Q: What chemical problem does this site on bacterioferritin, the bacterial iron-storage protein, pose for a binder?

A: It mixes exposed hydrophobic side chains with charges of both signs, spread across helices and loops. A binder has to cover the greasy parts without stranding polar groups away from water. All structures and binding changes here come from a computer model's assessment of predicted interfaces, not from measurement.

Q: The target sequence is: MQGDPEVLKLLNEQLTSELTAINQYFLHSKMQDNWGFTELAEHTRKESFEEMVHAEKITDRILLLDGLPNYQRLFSLRVGQTVREQFEADLAIEYEVVGRLRPGIILCREKGDATSATLFEEILADEELHIDYLETQLELMGKLGEELYLAQCVSRPPQ

The starting minibinder, our first reference, is: DADREFAKAFLRFYFDALEKIVKQYLRQNPGASPADVAKRFLFSAYEDLVKGIGEPGLRFLAKLLTEEEKEAIKKKILEILQ

Predicted complex (target, then binder):
Amino acid sequence: MQGDPEVLKLLNEQLTSELTAINQYFLHSKMQDNWGFTELAEHTRKESFEEMVHAEKITDRILLLDGLPNYQRLFSLRVGQTVREQFEADLAIEYEVVGRLRPGIILCREKGDATSATLFEEILADEELHIDYLETQLELMGKLGEELYLAQCVSRPPQ
Amino acid sequence: DADREFAKAFLRFYFDALEKIVKQYLRQNPGASPADVAKRFLFSAYEDLVKGIGEPGLRFLAKLLTEEEKEAIKKKILEILQ
């Protein structure tokens, strides 16, 4: 079925963010694991998988609307050189996504595309949970100090 | 390991999406050359993955793949064009 051009543009812009997040979060998880923060790395890798699920749903929606999903574009990756910088960089993506999705949901409904609006609401809910996690971690890091915060992220080898 | 499971999941996701995109493009462009479609959507993605160049995420994936897995991806790409 033919989709509204503005809705299709919005779906593709969100897809670019999802593909960017998949790559950025996976790279951050690898760095965290390499630094010995194994539990943190596992959480970050799971967040990357969640973005992959979002990208798949957006892809299928664009295809249903007779559009072409764009897999050949990413926004700039922001690779943090410390855990705190990584949380801040990932949080920046999430804030940009919220800033797109909130007005985007309104646009979808104004164009009569309730199904795209509902998809964006589901994605927005997931991204708000990720924001809450990142903000909580940054707040804990501030209260405990980075050294003590990171000490609790280290997994010990089994004996 | 968890990194290899992520790589497998990403490859499945990525190339399944590309297959759907190619099919839609060909449906919308019935005069399109399969060679041009391969260049536009598939070959650059395969080269980036196999050579580990371009996108940083694809470079890490290339390091996790065996030569047999790389060949399987090439075979899938060729099948999509049939």
């Amino acid at each position: 079925m033919q989709g509204d051009p503005e809705v299709l543009k919005l779906l593709n812009e969100q897809l670019t963010s999802e593909l960017t997040a998949i790559n950025q979060y996976f790279l951050h998880s690898k760095m965290q694991d390499n630094w010995g923060f194994t539990e943190l790395a596992e959480h970050t890798r799971k967040e990357s998988f969640e973005e992959m699920v979002h990208a798949e749903k957006i892809t299928d929606r664009i295809l249903l609307l007779d559009g072409l999903p764009n897999y050949q574009r990413l926004f700039s990756l922001r690779v943090g050189q410390t855990v705190r910088e990584q949380f801040e960089a990932d949080l920046a993506i999430e804030y940009e996504v919220v800033g797109r999705l909130r007005p985007g949901i309104i646009l979808c409904r104004e164009k009569g595309d309730a199904t795209s609006a509902t998809l964006f609401e589901e994605i927005l809910a997931d991204e708000e949970l990720h924001i809450d996690y990142l903000e909580t971690q940054l707040e804990l890091m501030g209260k405990l100090g980075e050294e003590l915060y990171l000490a609790q992220c280290v997994s010990r080898p089994p004996q | 390991d968890a990194d290899r499971e992520f790589a497998k999941a990403f490859l499945r996701f990525y190339f399944d999406a590309l297959e759907k995109i190619v099919k839609q493009y060909l449906r919308q462009n019935p005069g399109a050359s399969p060679a041009d479609v391969a260049k536009r959507f598939l070959f650059s993605a395969y080269e980036d993955l196999v050579k580990g160049i371009g996108e940083p995420g694809l470079r890490f994936l290339a390091k996790l793949l065996t030569e047999e897995e790389k060949e399987a991806i090439k075979k899938k790409i060729l099948e999509i064009l049939q």

Round 1 combines D3F and Y25F. Binder D3 forms a salt bridge with target K30, near the like charge of D33, and binder Y25 rests on target L68. How does predicted binding compare with the reference?

A: It is predicted to be worse. F3 lies against target F26, S29, K30, D33 and R45, while F25 keeps L68. The wider contact may not repay the lost salt bridge, but the two mutations cannot be separated.

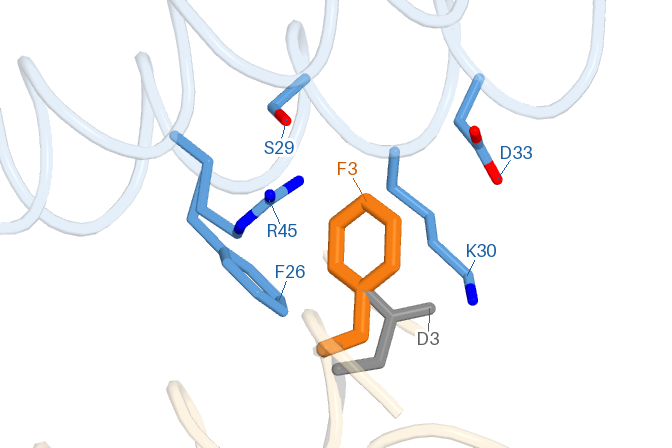
D3F beside target F26, S29, K30, D33 and R45, with the old side chain gray, the new one orange and target residues blue. Each close-up shows one of several predicted models, with close polar atoms joined by dashes; the text follows the consensus of the predictions, so the two can differ.

Q: Round 2 pairs F13E with Q28N. Binder F13 sits among target L19, I22, M52, A55, E56 and Y71, and binder Q28 hydrogen-bonds to the backbone of target D66. Is predicted binding better?

A: No, far worse, and no reliable bound arrangement emerges. A carboxylate in a mostly hydrophobic patch beside E56 is probably costly, though the shorter N28 may contribute.

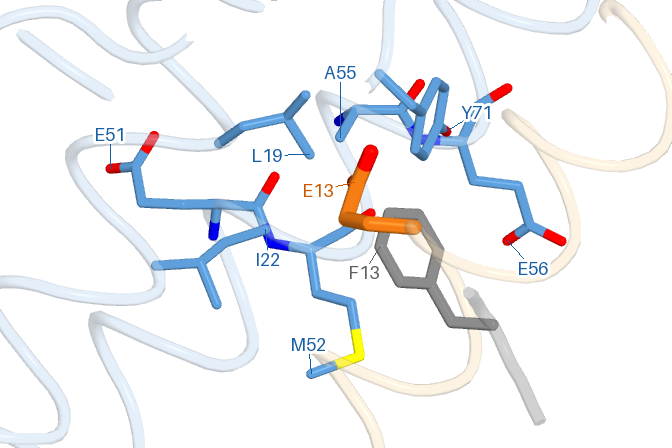
F13E, overlaid on the earlier design's pose, with target L19, I22, M52, A55, E56 and Y71.

Q: Round 3 tries Q28T alone, at that same backbone hydrogen bond. Does the variant hold on more tightly?

A: Seemingly not; its predicted grip loosens greatly. T28 makes no lasting target contact, and binder Q24 leaves target L68, although binder S44 gains a hydrogen bond to target Q72. Threonine is probably too short to reach D66.

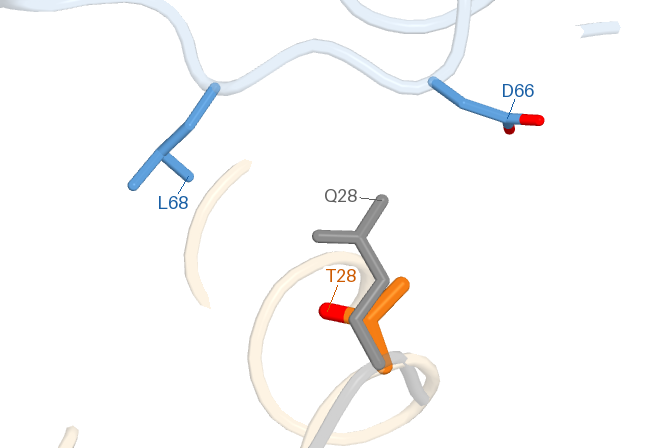
Q28T with target D66 and L68.

Q: Round 4 is L58F, where the binder's leucine only grazes target N23. Would you estimate that it improves, impairs or maintains binding?

A: It likely improves binding, by the prediction, and becomes the reference. F58 packs against target N23 and L74, so the ring seems to fill space that leucine leaves open.

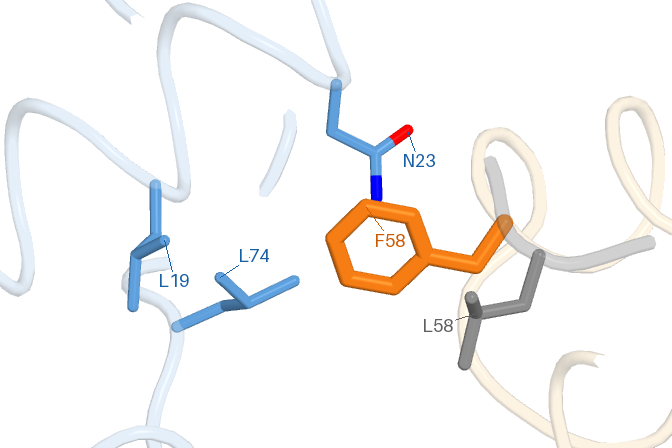
L58F with target L19, N23 and L74.

Q: Round 5 is F10T. Binder F10 lies against target I22 and M52. Is this an improvement or a liability?

A: It's a predicted liability. T10 keeps only M52, while binder F58 loses target N23 and binder L61 loses target F26. A small polar side chain probably leaves this greasy patch underfilled.

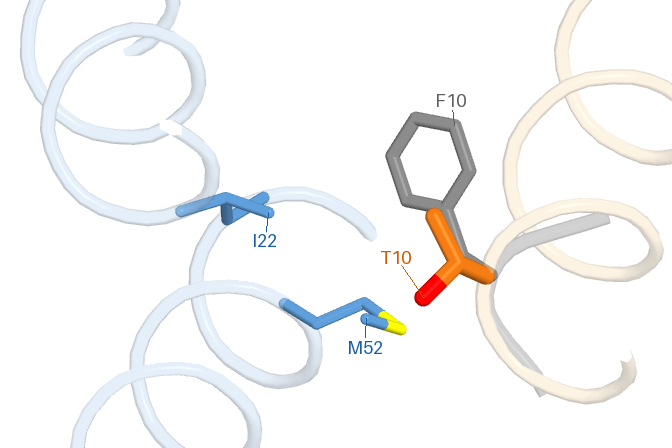
F10T with target I22 and M52.

Q: Round 6 combines F13M and Q24H. Binder F13 fills the patch between target L19 and Y71, while binder Q24 rests on target L63 and hydrogen-bonds to the backbone of L63 and G67. How does the variant compare?

A: It is expected to bind worse than the reference. M13 keeps I22, M52 and E56 but misses L19, A55 and Y71. H24 touches L63 and D66 without the hydrogen bonds, and binder Q28 loses its bond too. Either the thinner packing or the missing bonds could be responsible.

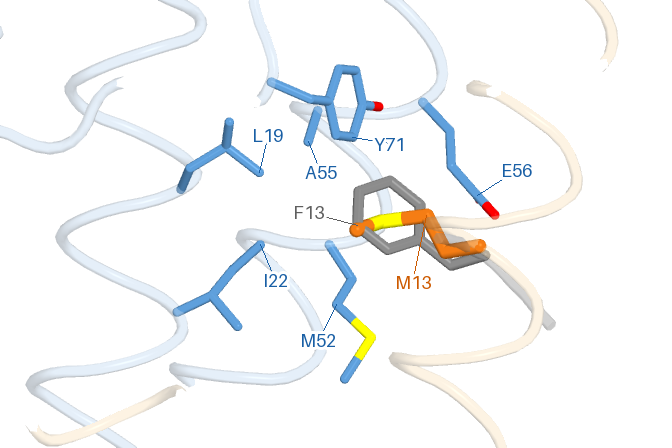
F13M with target L19, I22, M52, A55, E56 and Y71.

Q: Round 7 is F58E, replacing the ring that meets target N23 and L74. Does the binder bind better?

A: No, about the same in the prediction, so F58 stays. E58 makes a hydrogen bond involving backbone with N23, and binder Q24 picks up target D66. These may offset the lost packing, which suggests a ring is only one way to serve this position.

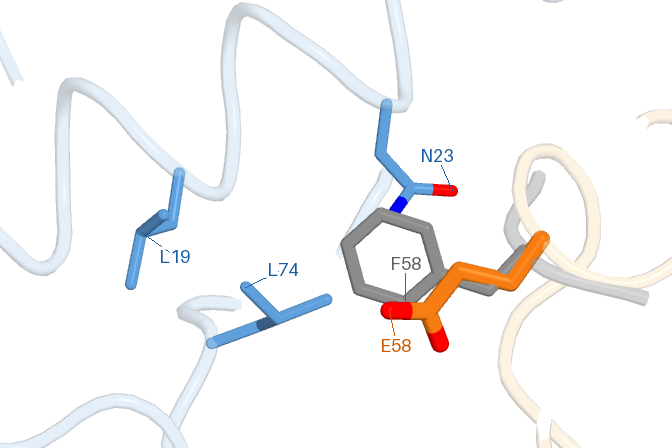
F58E with target L19, N23 and L74.

Q: Round 8 is F6R. Binder F6 nestles among target F26, R45, S48, F49 and M52. Does the grip tighten?

A: Seemingly not; the modelled grip is much looser. R6 forms a salt bridge with target E42 and still touches R45 and F49, but loses F26, S48 and M52. The new ion pair probably cannot repay the lost packing and the positive charge placed beside R45.

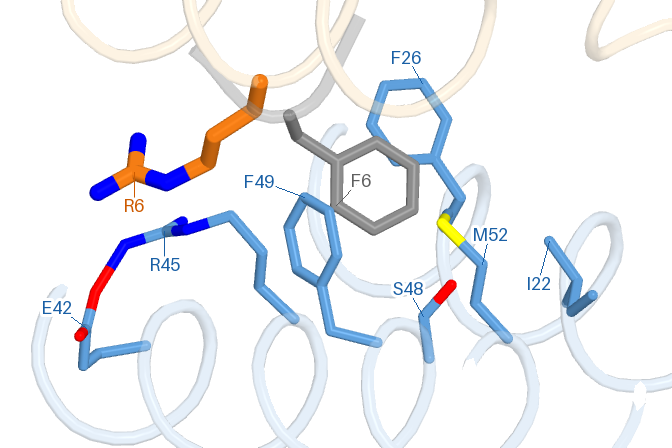
F6R with target I22, F26, E42, R45, S48, F49 and M52.

Q: Round 9 is L61I, at a binder leucine touching target F26. What is your estimate?

A: Predicted binding improves, and this is the new reference. I61 still touches F26, and binder F41 gains a hydrogen bond involving backbone with target Q72. The altered branching may shift how the binder sits, but the local contacts do not explain the gain.

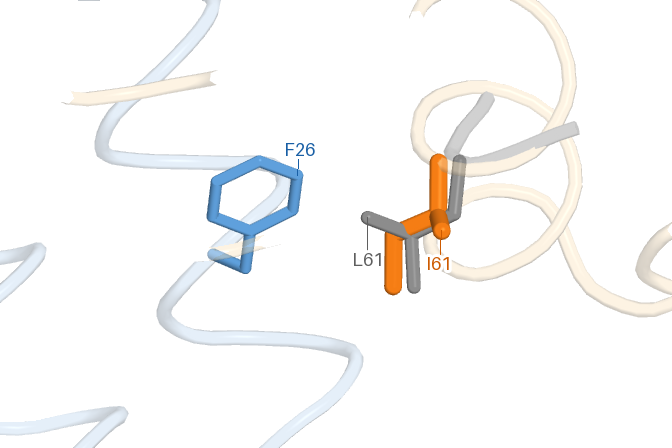
L61I with target F26.

Q: Round 10 is I21F. Binder I21 packs against target P69 and Y71. Does it help, or is it a liability?

A: The model finds it a liability. F21 touches L68 and P69 instead, giving up Y71, and binder F41 loses its bond to target Q72. The ring may be too bulky to sit where isoleucine does.

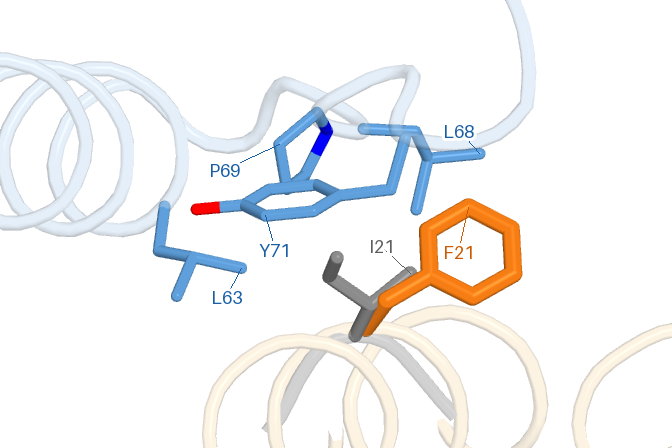
I21F with target L63, L68, P69 and Y71.

Q: Round 11 pairs F10L with K20T. Binder F10 covers target I22 and M52, while binder K20 forms a salt bridge with target D60 and lies along L63. How does this compare with the reference?

A: It is predicted to bind far worse, with no dependable placement on the target. Leucine offers less surface and threonine cannot make the salt bridge, but how much each matters is unresolved.

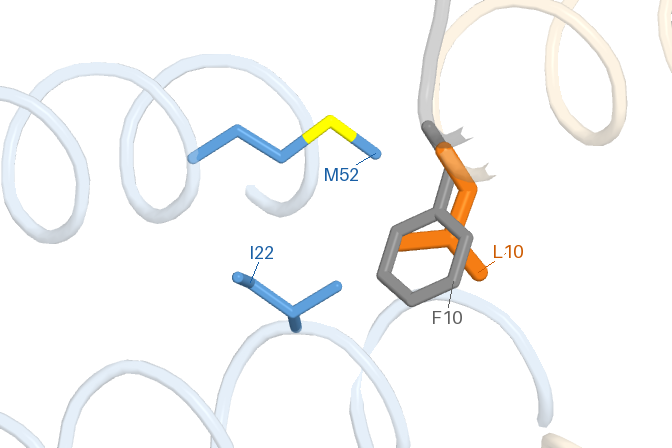
F10L with target I22 and M52.

Q: Round 12 is F41Y, at the binder residue hydrogen-bonded to target Q72. Is binding better?

A: No, it is computed to be about the same, and F41 stays. Y41 only brushes target L68 and Q72, while binder E55 and P56 lose target L74 and L77, respectively. These contacts seem to carry little weight here.

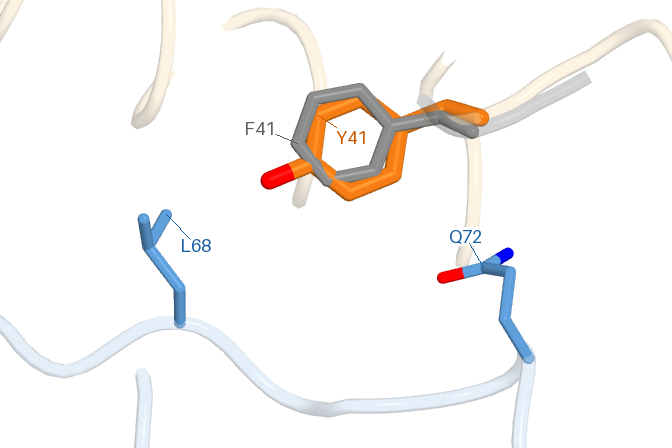
F41Y with target L68 and Q72.

Q: Round 13 is F6K, replacing the ring among target F26, R45, S48, F49 and M52. Does it hold more tightly?

A: Seemingly not; the predicted hold weakens sharply. K6 touches only R45, a like charge, and binder G57 loses a hydrogen bond to target N23. As with arginine, lost packing and repulsion are the likely causes.

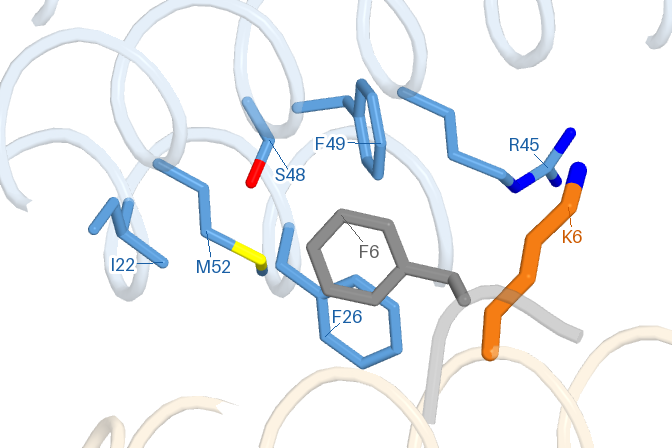
F6K with target I22, F26, R45, S48, F49 and M52.

Q: Round 14 combines R27F and S44K. Binder R27 has no consistent target contact, and binder S44 just skims target Q72. Do they improve, impair or maintain binding?

A: They likely improve it, according to the model, and both enter the reference. K44 packs against Q72, while F27 stays off the target. Lysine's longer reach is a plausible reason, but an indirect effect of F27 cannot be excluded.

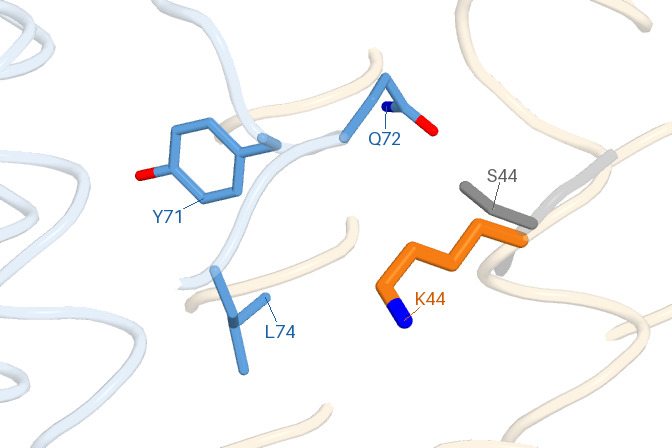
S44K with target Y71, Q72 and L74.

Q: Round 15 tries F41Y on this new reference, where binder F41 still bonds to target Q72. Is it a gain or a liability?

A: Neither; it's predicted to be neutral, and F41 remains. Y41 keeps the hydrogen bond, which involves backbone, so the added hydroxyl appears to offer little.

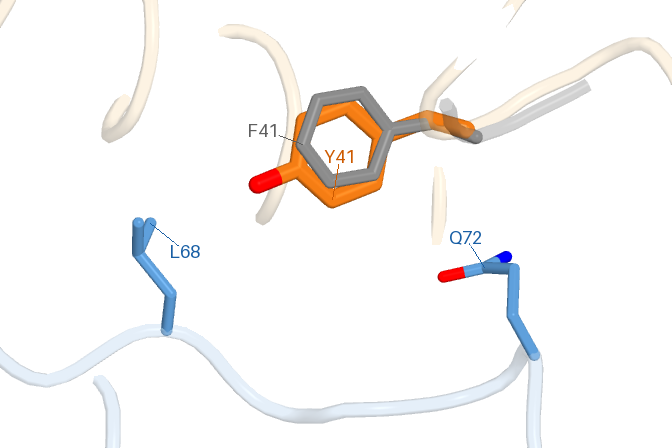
F41Y with target L68 and Q72.

Q: Round 16 is F60E. Binder F60 rests on target L27. How does the variant compare with the reference?

A: It is predicted to bind better and becomes the reference. E60 packs against target F26 and K30, and binder Q24 gains target D66. A negative charge may suit the surroundings of K30, although no salt bridge between them is seen.

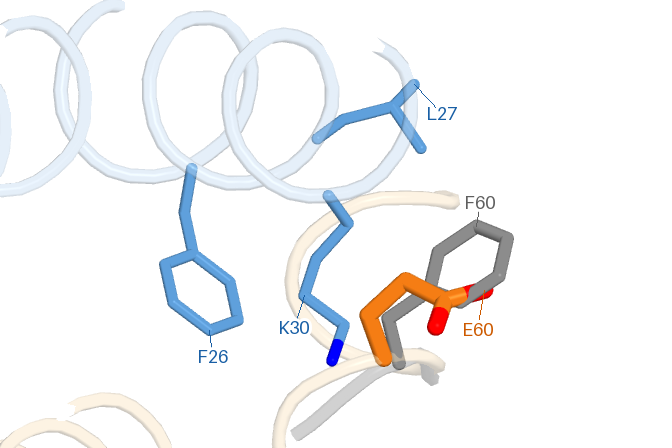
F60E with target F26, L27 and K30.

Q: Round 17 is L18D. Binder L18 leans on target Y71. Does that give better binding?

A: No, far worse in the prediction. D18 has no stable target contact, and binder Q24 loses target D66. Short, charged aspartate is probably a poor cover for the tyrosine ring, and may also disturb the binder's helix.

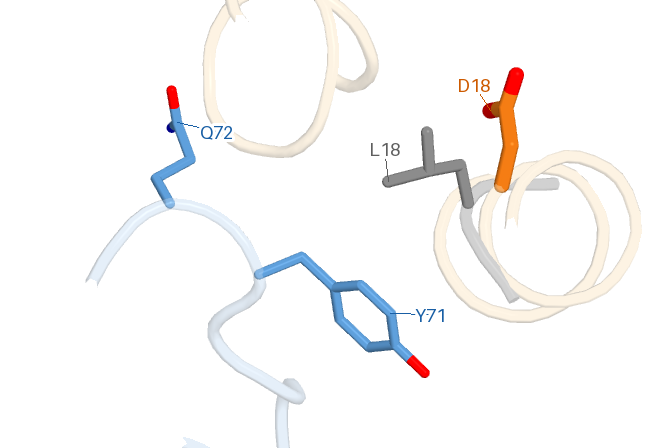
L18D with target Y71 and Q72.

Q: Round 18 is F6I, again at the ring among target F26, R45, S48, F49 and M52. Does the variant grip more tightly?

A: Seemingly not; its computed grip is far weaker. I6 keeps F26, R45 and F49 but misses S48 and M52, and binder F58 loses target L74. Since an uncharged replacement also fares badly, the pocket seems to need the ring's size and flat shape.

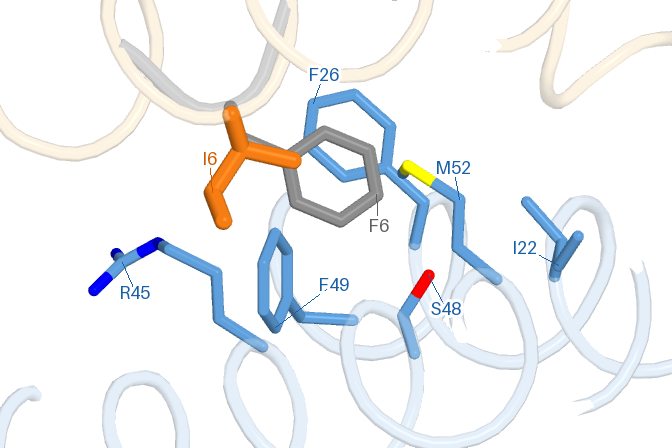
F6I with target I22, F26, R45, S48, F49 and M52.

Q: Which design comes out best?

A: The round 16 design, carrying R27F, S44K, L58F, F60E and L61I. It is predicted to bind far better than the start, with a confidently modelled interface.

Its sequence is: DADREFAKAFLRFYFDALEKIVKQYLFQNPGASPADVAKRFLFKAYEDLVKGIGEPGFREIAKLLTEEEKEAIKKKILEILQ

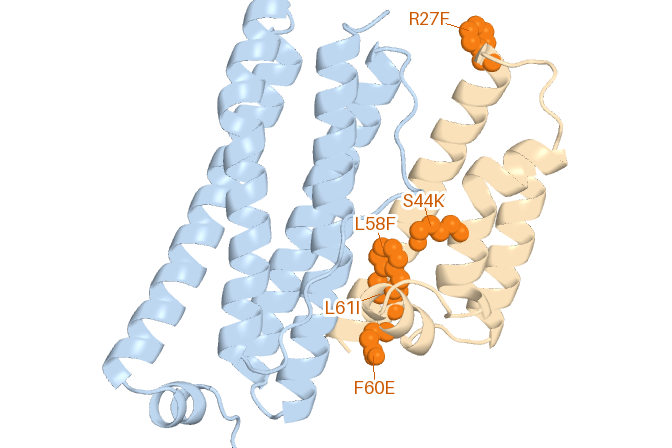
The whole final complex, with the target pale blue, the binder pale orange and side chains that differ from the start as orange spheres.

Q: What does this target want from a binder?

A: The predictions favor a hydrophobic stripe along the binder's first helix. F6 fills the pocket by target F26 and F49, F10 covers I22 and M52, and L18 and a compact I21 meet Y71. Binder F13 spans the patch between them, though it is only mutated alongside other residues.

Around that stripe, they favor long polar side chains, most clearly binder Q28 reaching the backbone of target D66. Binder Q24's hydrogen bonds and the salt bridges from binder D3 to target K30 and binder K20 to target D60 look worth keeping, but none is tested alone.

The gains lie mainly on the other helices: phenylalanine at binder position 58, where glutamate does about as well, glutamate at 60, isoleucine at 61, and lysine at 44 in company with F27. Position 41 accepts phenylalanine or tyrosine. The predictions disfavor putting charges in the stripe, shrinking its rings, enlarging I21 or shortening Q28.